# Side-chain changes in a minibinder against UreE

The binder covers a helix of urease accessory protein UreE from Weeksellaceae, together with neighbouring loops and strand residues. This surface mixes nonpolar and aromatic side chains with charged and polar ones.

Target sequence: MENQLVIIDEIQSKTEEVENILDQLTIEWFEIRKQKITRKTTAGLTLELRLQTKNEWQNGDRLFHENKLIALVYIKPCLCIQFSAKSKSDAADFCYFVGNRHLPIYWKNDDDNQLLLPYDGRMYEQLLTRYQDKIQLVEAQLISEFLLKNLVKN

Starting design, a helical minibinder of 63 residues: MKTLRELAAEAFEEFAEHPEKLRRFIGDDDDDDDDDDAGFLLRYLVAIAQISDEEFRRIIESQ

Here is the predicted structure of the unmutated complex.
Amino acid sequence: MENQLVIIDEIQSKTEEVENILDQLTIEWFEIRKQKITRKTTAGLTLELRLQTKNEWQNGDRLFHENKLIALVYIKPCLCIQFSAKSKSDAADFCYFVGNRHLPIYWKNDDDNQLLLPYDGRMYEQLLTRYQDKIQLVEAQLISEFLLKNLVKN
Amino acid sequence: MKTLRELAAEAFEEFAEHPEKLRRFIGDDDDDDDDDDAGFLLRYLVAIAQISDEEFRRIIESQ
């Protein structure tokens, strides 16, 4: 019987270098803290991976077997609610709304202009009604580096 | 032209300088837990503005 299970024995953070490997292990944004994942890559290779010393899976994590790069972790883009403000009044109103509901929010990227929430139909209808043209639906990656930290502590 | 970070910082500073605007913004409720509402508003503003603890204390103490 052919065995396509590959056990990943080393994980390295992404680098700025271009990787020649095209195979990807796709995970959802809410799976980044799973201790063990067994899953097929885009090319059909079944991988078993464990977090080891990491706290979370990160987009672009490099997965090795016997010193050979096998695949990159890819956090799948998902439907998100995007908020943009044009005034301090809008920013304050949004913070009041999401703060009272303890909603997780992410920076879309590091340009300091747009926030994302994971899509929820009820939440989308409420936000659209309240903020109208400041709300858009986009596909984006929810990456933990951009999660606004410490919002639920204290 | 202004980033969301800058807008949130301006909103926080305005509420710090003019606490009556914060009260009007959250409303005059019947003594229910209004402190939680204001606390979450300010916490989200501080987080979006990326205001450090030192900067927060400096702003509050300047009032």
């Amino acid at each position: 019987m052919e065995n396509q299970l590959v056990i990943i024995d080393e994980i390295q953070s992404k680098t700025e270098e271009v990787e020649n490997i095209l195979d990807q292990l796709t995970i959802e944004w809410f799976e980044i803290r799973k201790q063990k994942i067994t899953r097929k890559t885009t090319a059909g290779l079944t991988l078993e991976l464990r977090l080891q010393t990491k706290n979370e899976w990160q987009n672009g994590d490099r997965l090795f077997h016997e010193n050979k790069l096998i695949a990159l972790v890819y956090i799948k883009p998902c439907l998100c609610i995007q908020f943009s403000a044009k005034s301090k009044s809008d920013a304050a109103d949004f913070c009041y709304f999401v703060g009272n509901r303890h909603l997780p929010i992410y920076w879309k990227n590091d340009d300091d202009n747009q926030l994302l929430l994971p899509y929820d139909g009820r939440m989308y209808e409420q936000l659209l009604t309240r903020y109208q043209d400041k709300i858009q639906l986009v596909e984006a990656q929810l990456i933990s580096e951009f999660l606004l930290k410490n919002l639920v502590k204290n | 032209m202004k980033t969301l970070r800058e807008l949130a910082a301006e909103a926080f500073e305005e509420f710090a300088e003019h606490p009556e605007k914060l009260r009007r913004f959250i409303g005059d409720d019947d003594d229910d837990d209004d402190d939680d509402d204001a606390g979450f508003l300010l916490r989200y503003l501080v987080a979006i503005a990326q205001i450090s603890d030192e900067e927060f204390r400096r702003i509050i103490e300047s009032q």

All structures, and whether each change helps or harms binding, are computed predictions with no experimental confirmation. Each step modifies the parent, meaning the best design so far. Residues numbered up to 63 below are the binder's, and those from 83 upward are the target's.

Step 1. R5->K and L7->F alter helix 1, where R5 forms a salt bridge and a backbone hydrogen bond with target D112, and L7 lies along A85, K86, S87 and K88. The variant ranks far worse and is dropped. It has no reliable modelled placement on the target. A weaker link to D112 is one possible cause, but the two changes are not separated.

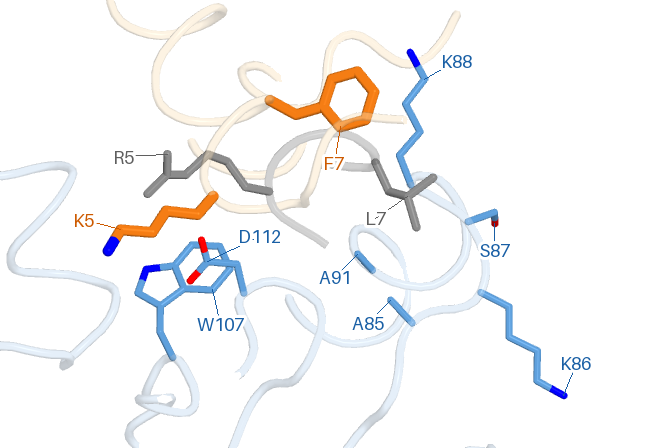
R5->K and L7->F near target D112 and A85 to K88, with old side chains in gray, new ones in orange and target residues in blue. Here and below, any dashes link polar atoms that lie close in one sampled model; the text counts only contacts that most of the models share.

Step 2. E14->R replaces the salt-bridge partner of target K88, and L41->A shortens a side chain resting on A92, C95 and Y96. Predicted binding is greatly impaired, so the parent stays. The binder's position becomes uncertain. Arginine may repel K88, and alanine may leave a hollow against the target helix.

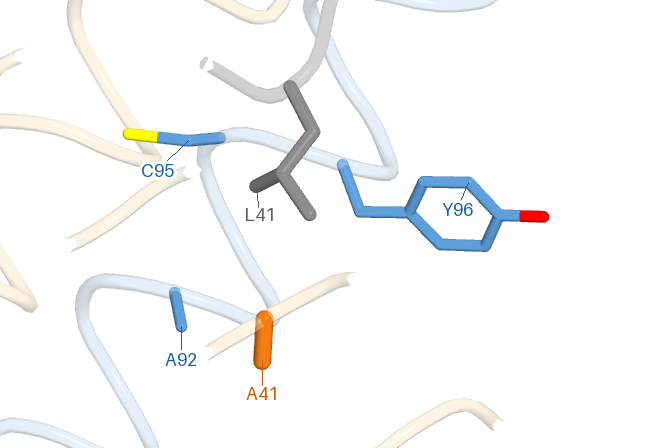
L41->A, overlaid on the parent's pose, with target A92, C95 and Y96.

Step 3. R5->K, at the D112 contact, is paired with Y44->L in helix 3. Y44 touches target C95, V98, G99, I105 and L151 and hydrogen-bonds to the L103 backbone. This design ranks worse and is not kept. K5 only grazes D112, while L44 reaches just C95 and L148. Leucine has neither the ring nor the hydroxyl of tyrosine, so losses at both sites plausibly contribute.

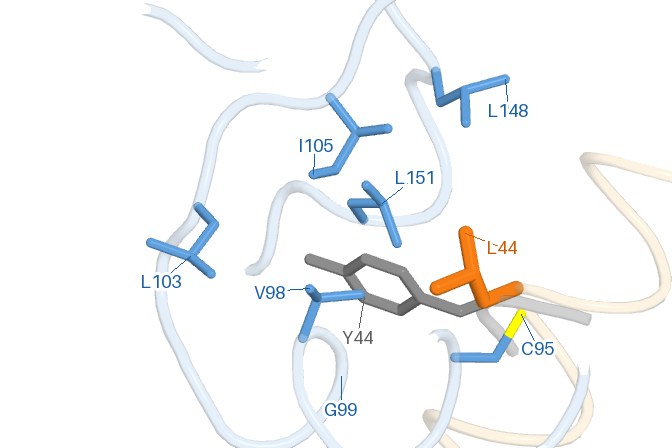
Y44->L among target C95, V98, G99, L103, I105, L148 and L151.

Step 4. L7->F, beside target A85 to K88, is combined with D37->N, where the aspartate meets Y96 and N100. The result ranks better and becomes the parent. F7 retains the leucine's partners, N37 touches Y96, and binder L4 gains a backbone hydrogen bond to N113. The ring may cover the loop more fully, or a neutral residue may be easier to bury at position 37. Since F7 is tolerated here, suspicion for step 1 shifts toward R5->K.

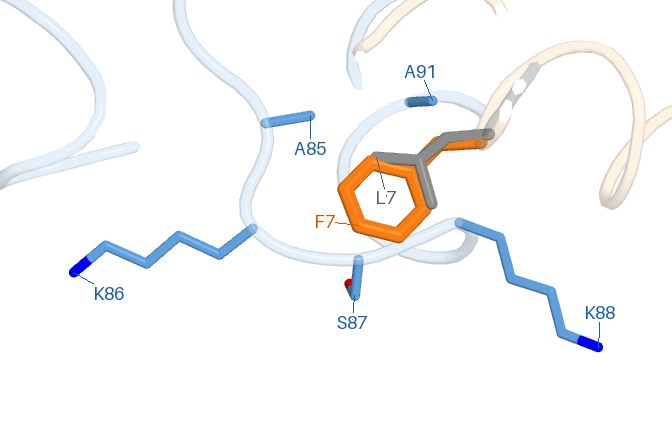
L7->F beside target A85, K86, S87, K88 and A91.

Step 5. V46->A trims a helix 3 residue with no persistent target contact. The change is predicted to improve binding and is carried forward. A46 makes no lasting contact either, so the interface does not explain the gain. Alanine favors helices more than valine does and may steady this one.

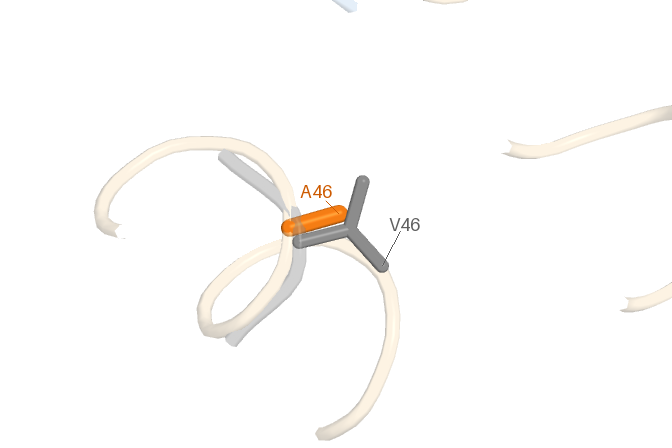
V46->A, with no target residue near enough to be drawn.

Step 6. E10->D shortens a residue lying against target K88, and D53->L replaces one in helix 4 with no regular target partner. The pair ranks far worse and is discarded. D10 still meets K88, but L4 loses A91, I48 loses I105, and Q50 loses a hydrogen bond to D112. These distant losses suggest a disturbed binder structure, perhaps because aspartate suits helix 1 poorly.

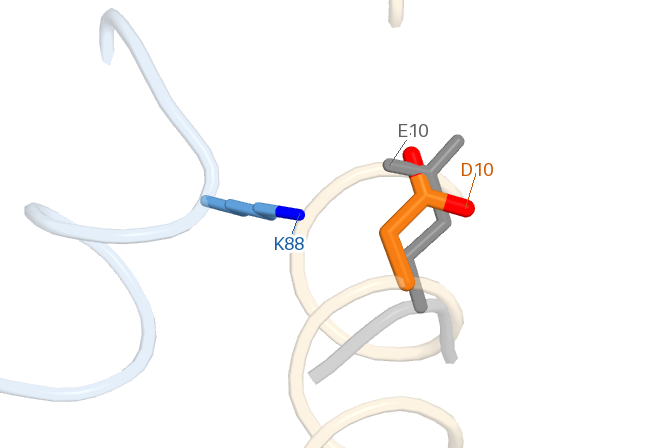
E10->D next to target K88.

Step 7. R5->S replaces the arginine paired with target D112, while A8->R enlarges a residue that only brushes A91. Together they are predicted to impair binding severely, and the parent stands. No dependable pose emerges. Serine cannot form the salt bridge, and arginine may be too large for position 8.

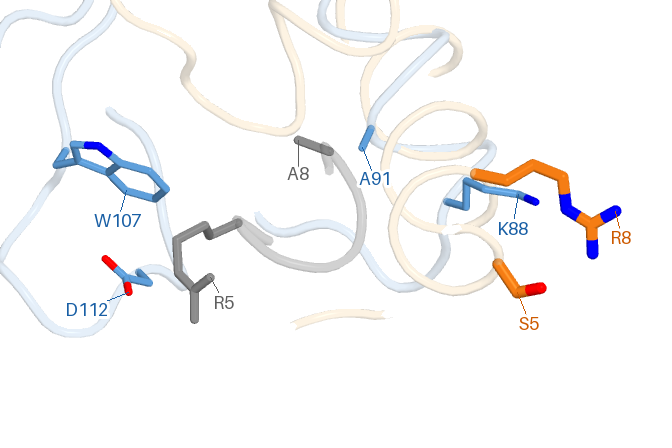
R5->S and A8->R, overlaid on the parent's pose, with target K88, A91, W107 and D112.

Step 8. F15->L changes a ring resting on target A92, and A46->K adds a charge at a position without stable target contact. The design ranks far below the parent and is set aside. L15 scarcely reaches A92, K46 finds no partner, and the T3 contact with D112 and the N37 contact with N100 disappear. Reduced packing at position 15 may be responsible, although the lysine cannot be excluded.

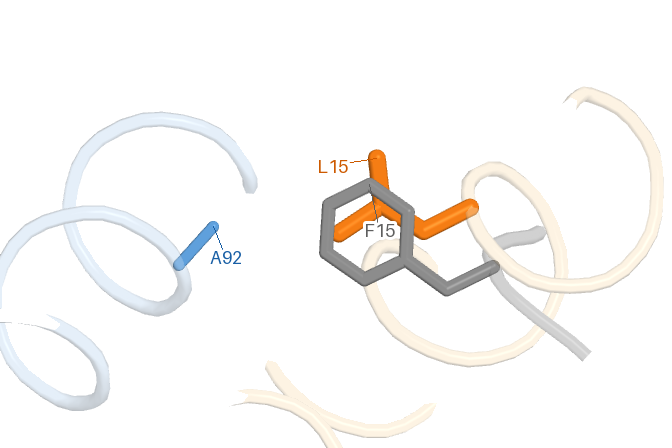
F15->L next to target A92.

Step 9. E10->T alters a contact with target K88, and I48->H replaces an isoleucine nestled among I105, W107, L115 and L148. The variant ranks far worse, and neither change is retained. Its bound arrangement cannot be assigned with confidence. Polar histidine probably suits this hydrophobic pocket poorly, and threonine may weaken helix 1.

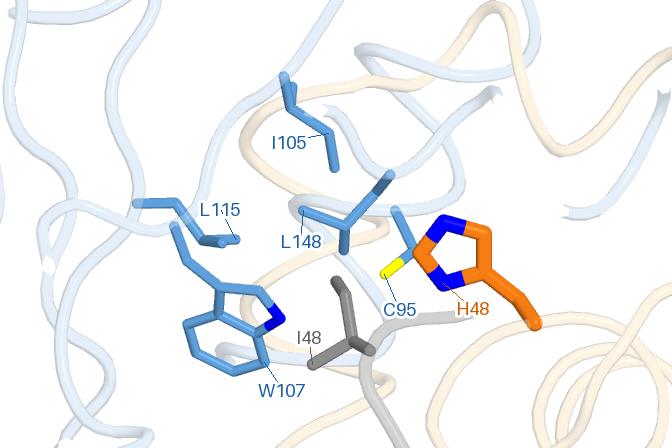
I48->H, overlaid on the parent's pose, with target C95, I105, W107, L115 and L148.

Step 10. L45->W and A47->L add bulk to helix 3, where L45 touches target C95 and A47 touches L148 and L151. A large loss of predicted binding leaves the parent in place. The binder shifts, bringing W45 onto Y96 and L47 onto C95, while L4 leaves F83 and F7 leaves A85 and K86. The larger side chains apparently do not both fit the original arrangement.

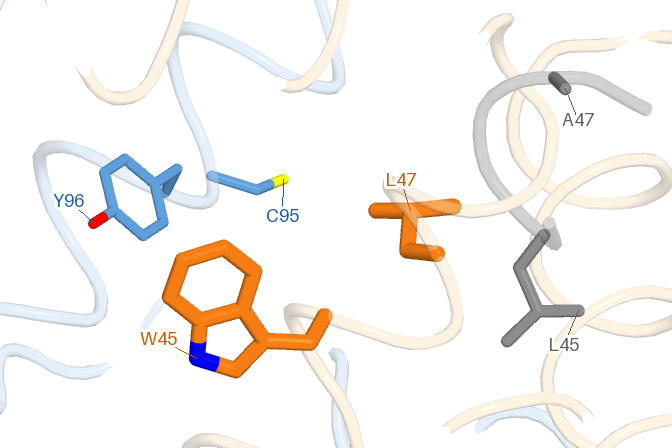
L45->W and A47->L with target C95 and Y96, the parent overlaid on the variant's pose.

Step 11. F25->M and I26->V modify helix 2, where F25 covers target A92, D93 and Y96, and I26 also meets Y96. This combination ranks far worse and is dropped. V26 keeps its contact, but M25 misses Y96, and binder L4 loses F83 and A91. Aromatic packing between F25 and Y96 may help seat the binder, though the shorter valine could also matter.

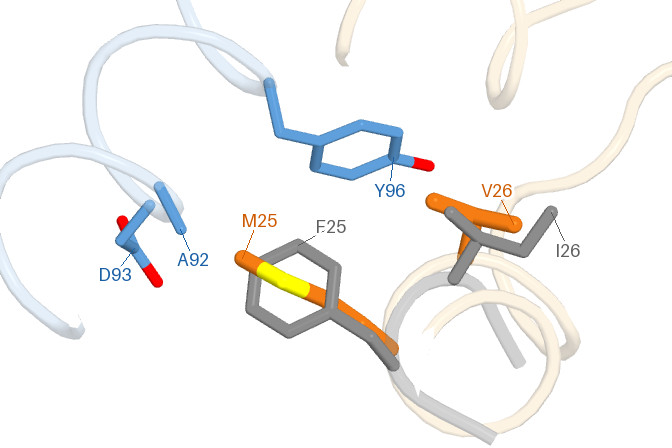
F25->M and I26->V against target A92, D93 and Y96.

Step 12. L45->G removes a side chain touching target C95, and I48->L reshapes the one among I105, W107, L115 and L148. Binding is predicted to be strongly impaired, so the parent is unchanged. The model yields no trustworthy placement. Glycine, which gives up packing and destabilizes helices, is the likelier cause, but it is not tested alone.

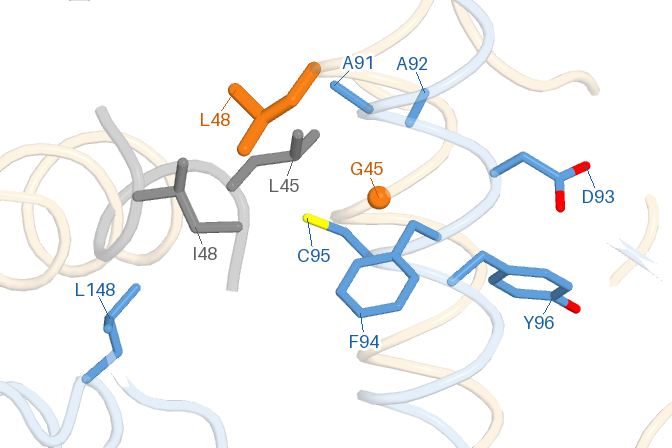
L45->G and I48->L, overlaid on the parent's pose, with target A91 to Y96 and L148.

Step 13. N37->H changes a residue that touches target Y96 and N100 in this parent, and I48->V shortens the one contacting I105, W107, L115 and L148. The design ranks better, and both changes are carried forward. H37 keeps both partners and adds a hydrogen bond to N100, while V48 exchanges I105 for C95. The gain may come from the new bond, from an easier fit of valine, or from both.

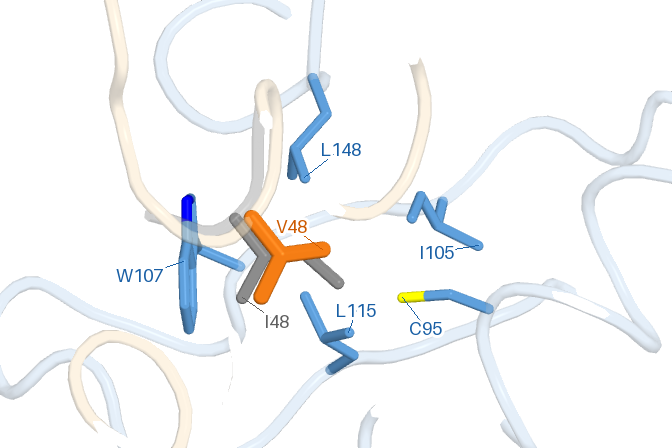
I48->V among target C95, I105, W107, L115 and L148.

Step 14. T3->E lengthens a loop residue lying against target D112 and N113. It ranks worse and is not adopted. E3 touches only N113, and both L4 and R5 lose their backbone hydrogen bonds with D112. Repulsion between the two carboxylates probably pushes these segments apart.

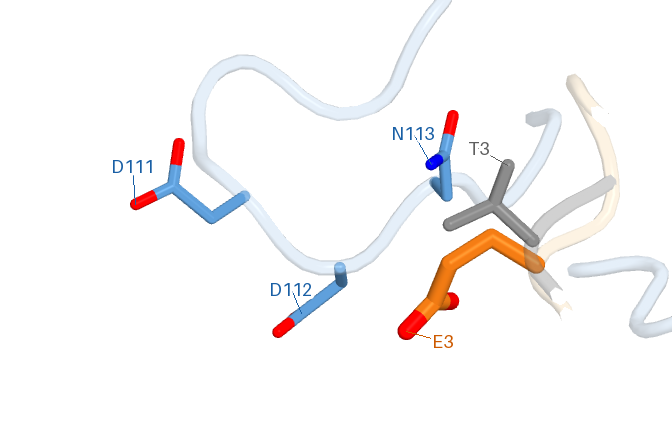
T3->E beside target D111, D112 and N113.

Step 15. H37->W replaces the histidine that contacts target Y96 and hydrogen-bonds to N100. The change is predicted to impair binding, so histidine stays. W37 touches both residues but makes no hydrogen bond, which suggests that a well-placed polar group matters more here than ring size.

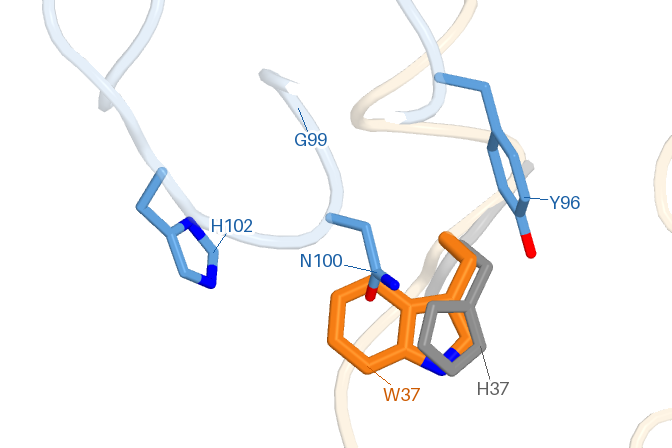
H37->W near target Y96, G99, N100 and H102.

Step 16. F40->N puts a small amide in place of a ring lying over target G99 and H102. The ranking is essentially unchanged, and the parent is retained. N40 keeps only G99, while binder D35 gains a hydrogen bond to H102. That bond may offset the lost packing, or the ring may contribute little.

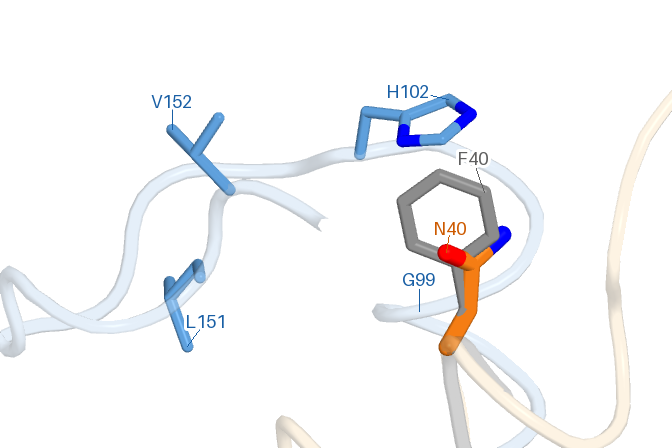
F40->N near target G99, H102, L151 and V152.

Step 17. I26->V, at a contact with target Y96, accompanies V48->F, where valine meets C95, W107, L115 and L148. The variant ranks far worse and is discarded. V26 still touches Y96, and F48 gains F94 but loses W107. Binder T3 parts from D112 and N113, and L4 from F83. The ring may overfill the pocket, although I26->V, shared with step 11, remains a possible cause.

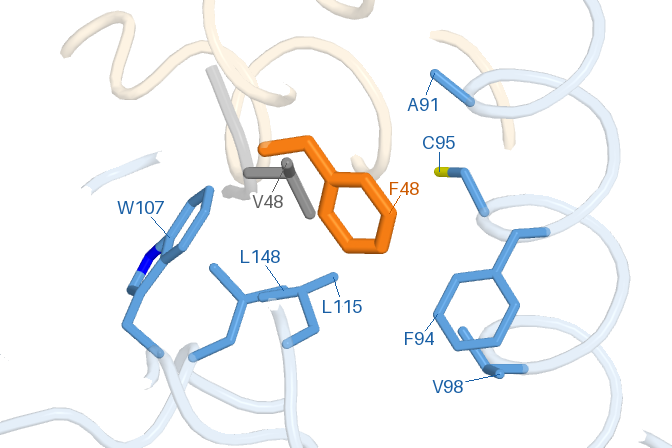
V48->F among target F94, C95, W107, L115 and L148.

Step 18. L45->Q makes a contact with target C95 polar, and D53->N neutralizes a residue that now touches N150. Predicted binding is greatly impaired, and the parent remains. No well-defined pose is obtained. Burying an amide against C95 is a plausible penalty, consistent with the other replacements of L45, though each comes with a second change.

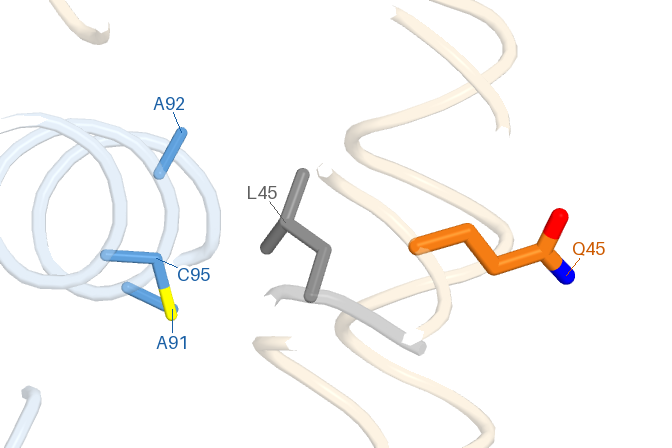
L45->Q, overlaid on the parent's pose, with target A91, A92 and C95.

The best design overall comes from step 13 and carries L7->F, D37->H, V46->A and I48->V. It ranks far better than the starting design, and its interface is predicted with confidence.

Final sequence: MKTLREFAAEAFEEFAEHPEKLRRFIGDDDDDDDDDHAGFLLRYLAAVAQISDEEFRRIIESQ

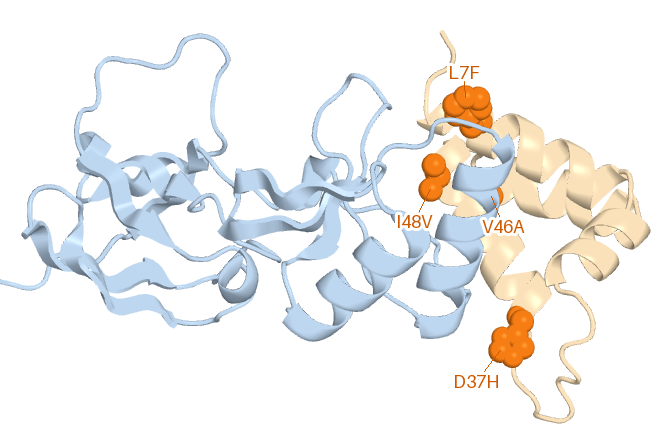
The final complex, with the target in pale blue, the binder in pale orange and side chains that differ from the start as orange spheres.

The predictions favor a closely fitted hydrophobic core around target C95 and W107, built from binder L4, L41, Y44, L45 and a compact aliphatic residue at 48, with Y44 also hydrogen-bonding to the L103 backbone. Phenylalanines at 7, 15 and 25 extend the cover along target A85 to Y96. At the edges, the preferred designs keep R5 paired with D112 and E14 with K88, and place a hydrogen-bonding histidine at 37 beside N100. Alanine is preferred to valine at 46, and position 40 tolerates asparagine.

The predictions disfavor an acidic residue at 3, next to target D112, and tryptophan at 37. With less certainty, because the evidence comes from paired changes, they also argue against replacing R5, reversing the charge at 14, shrinking the side chains at 15, 25, 26, 41, 44 or 45, and placing polar or bulky aromatic residues at 45 or 48.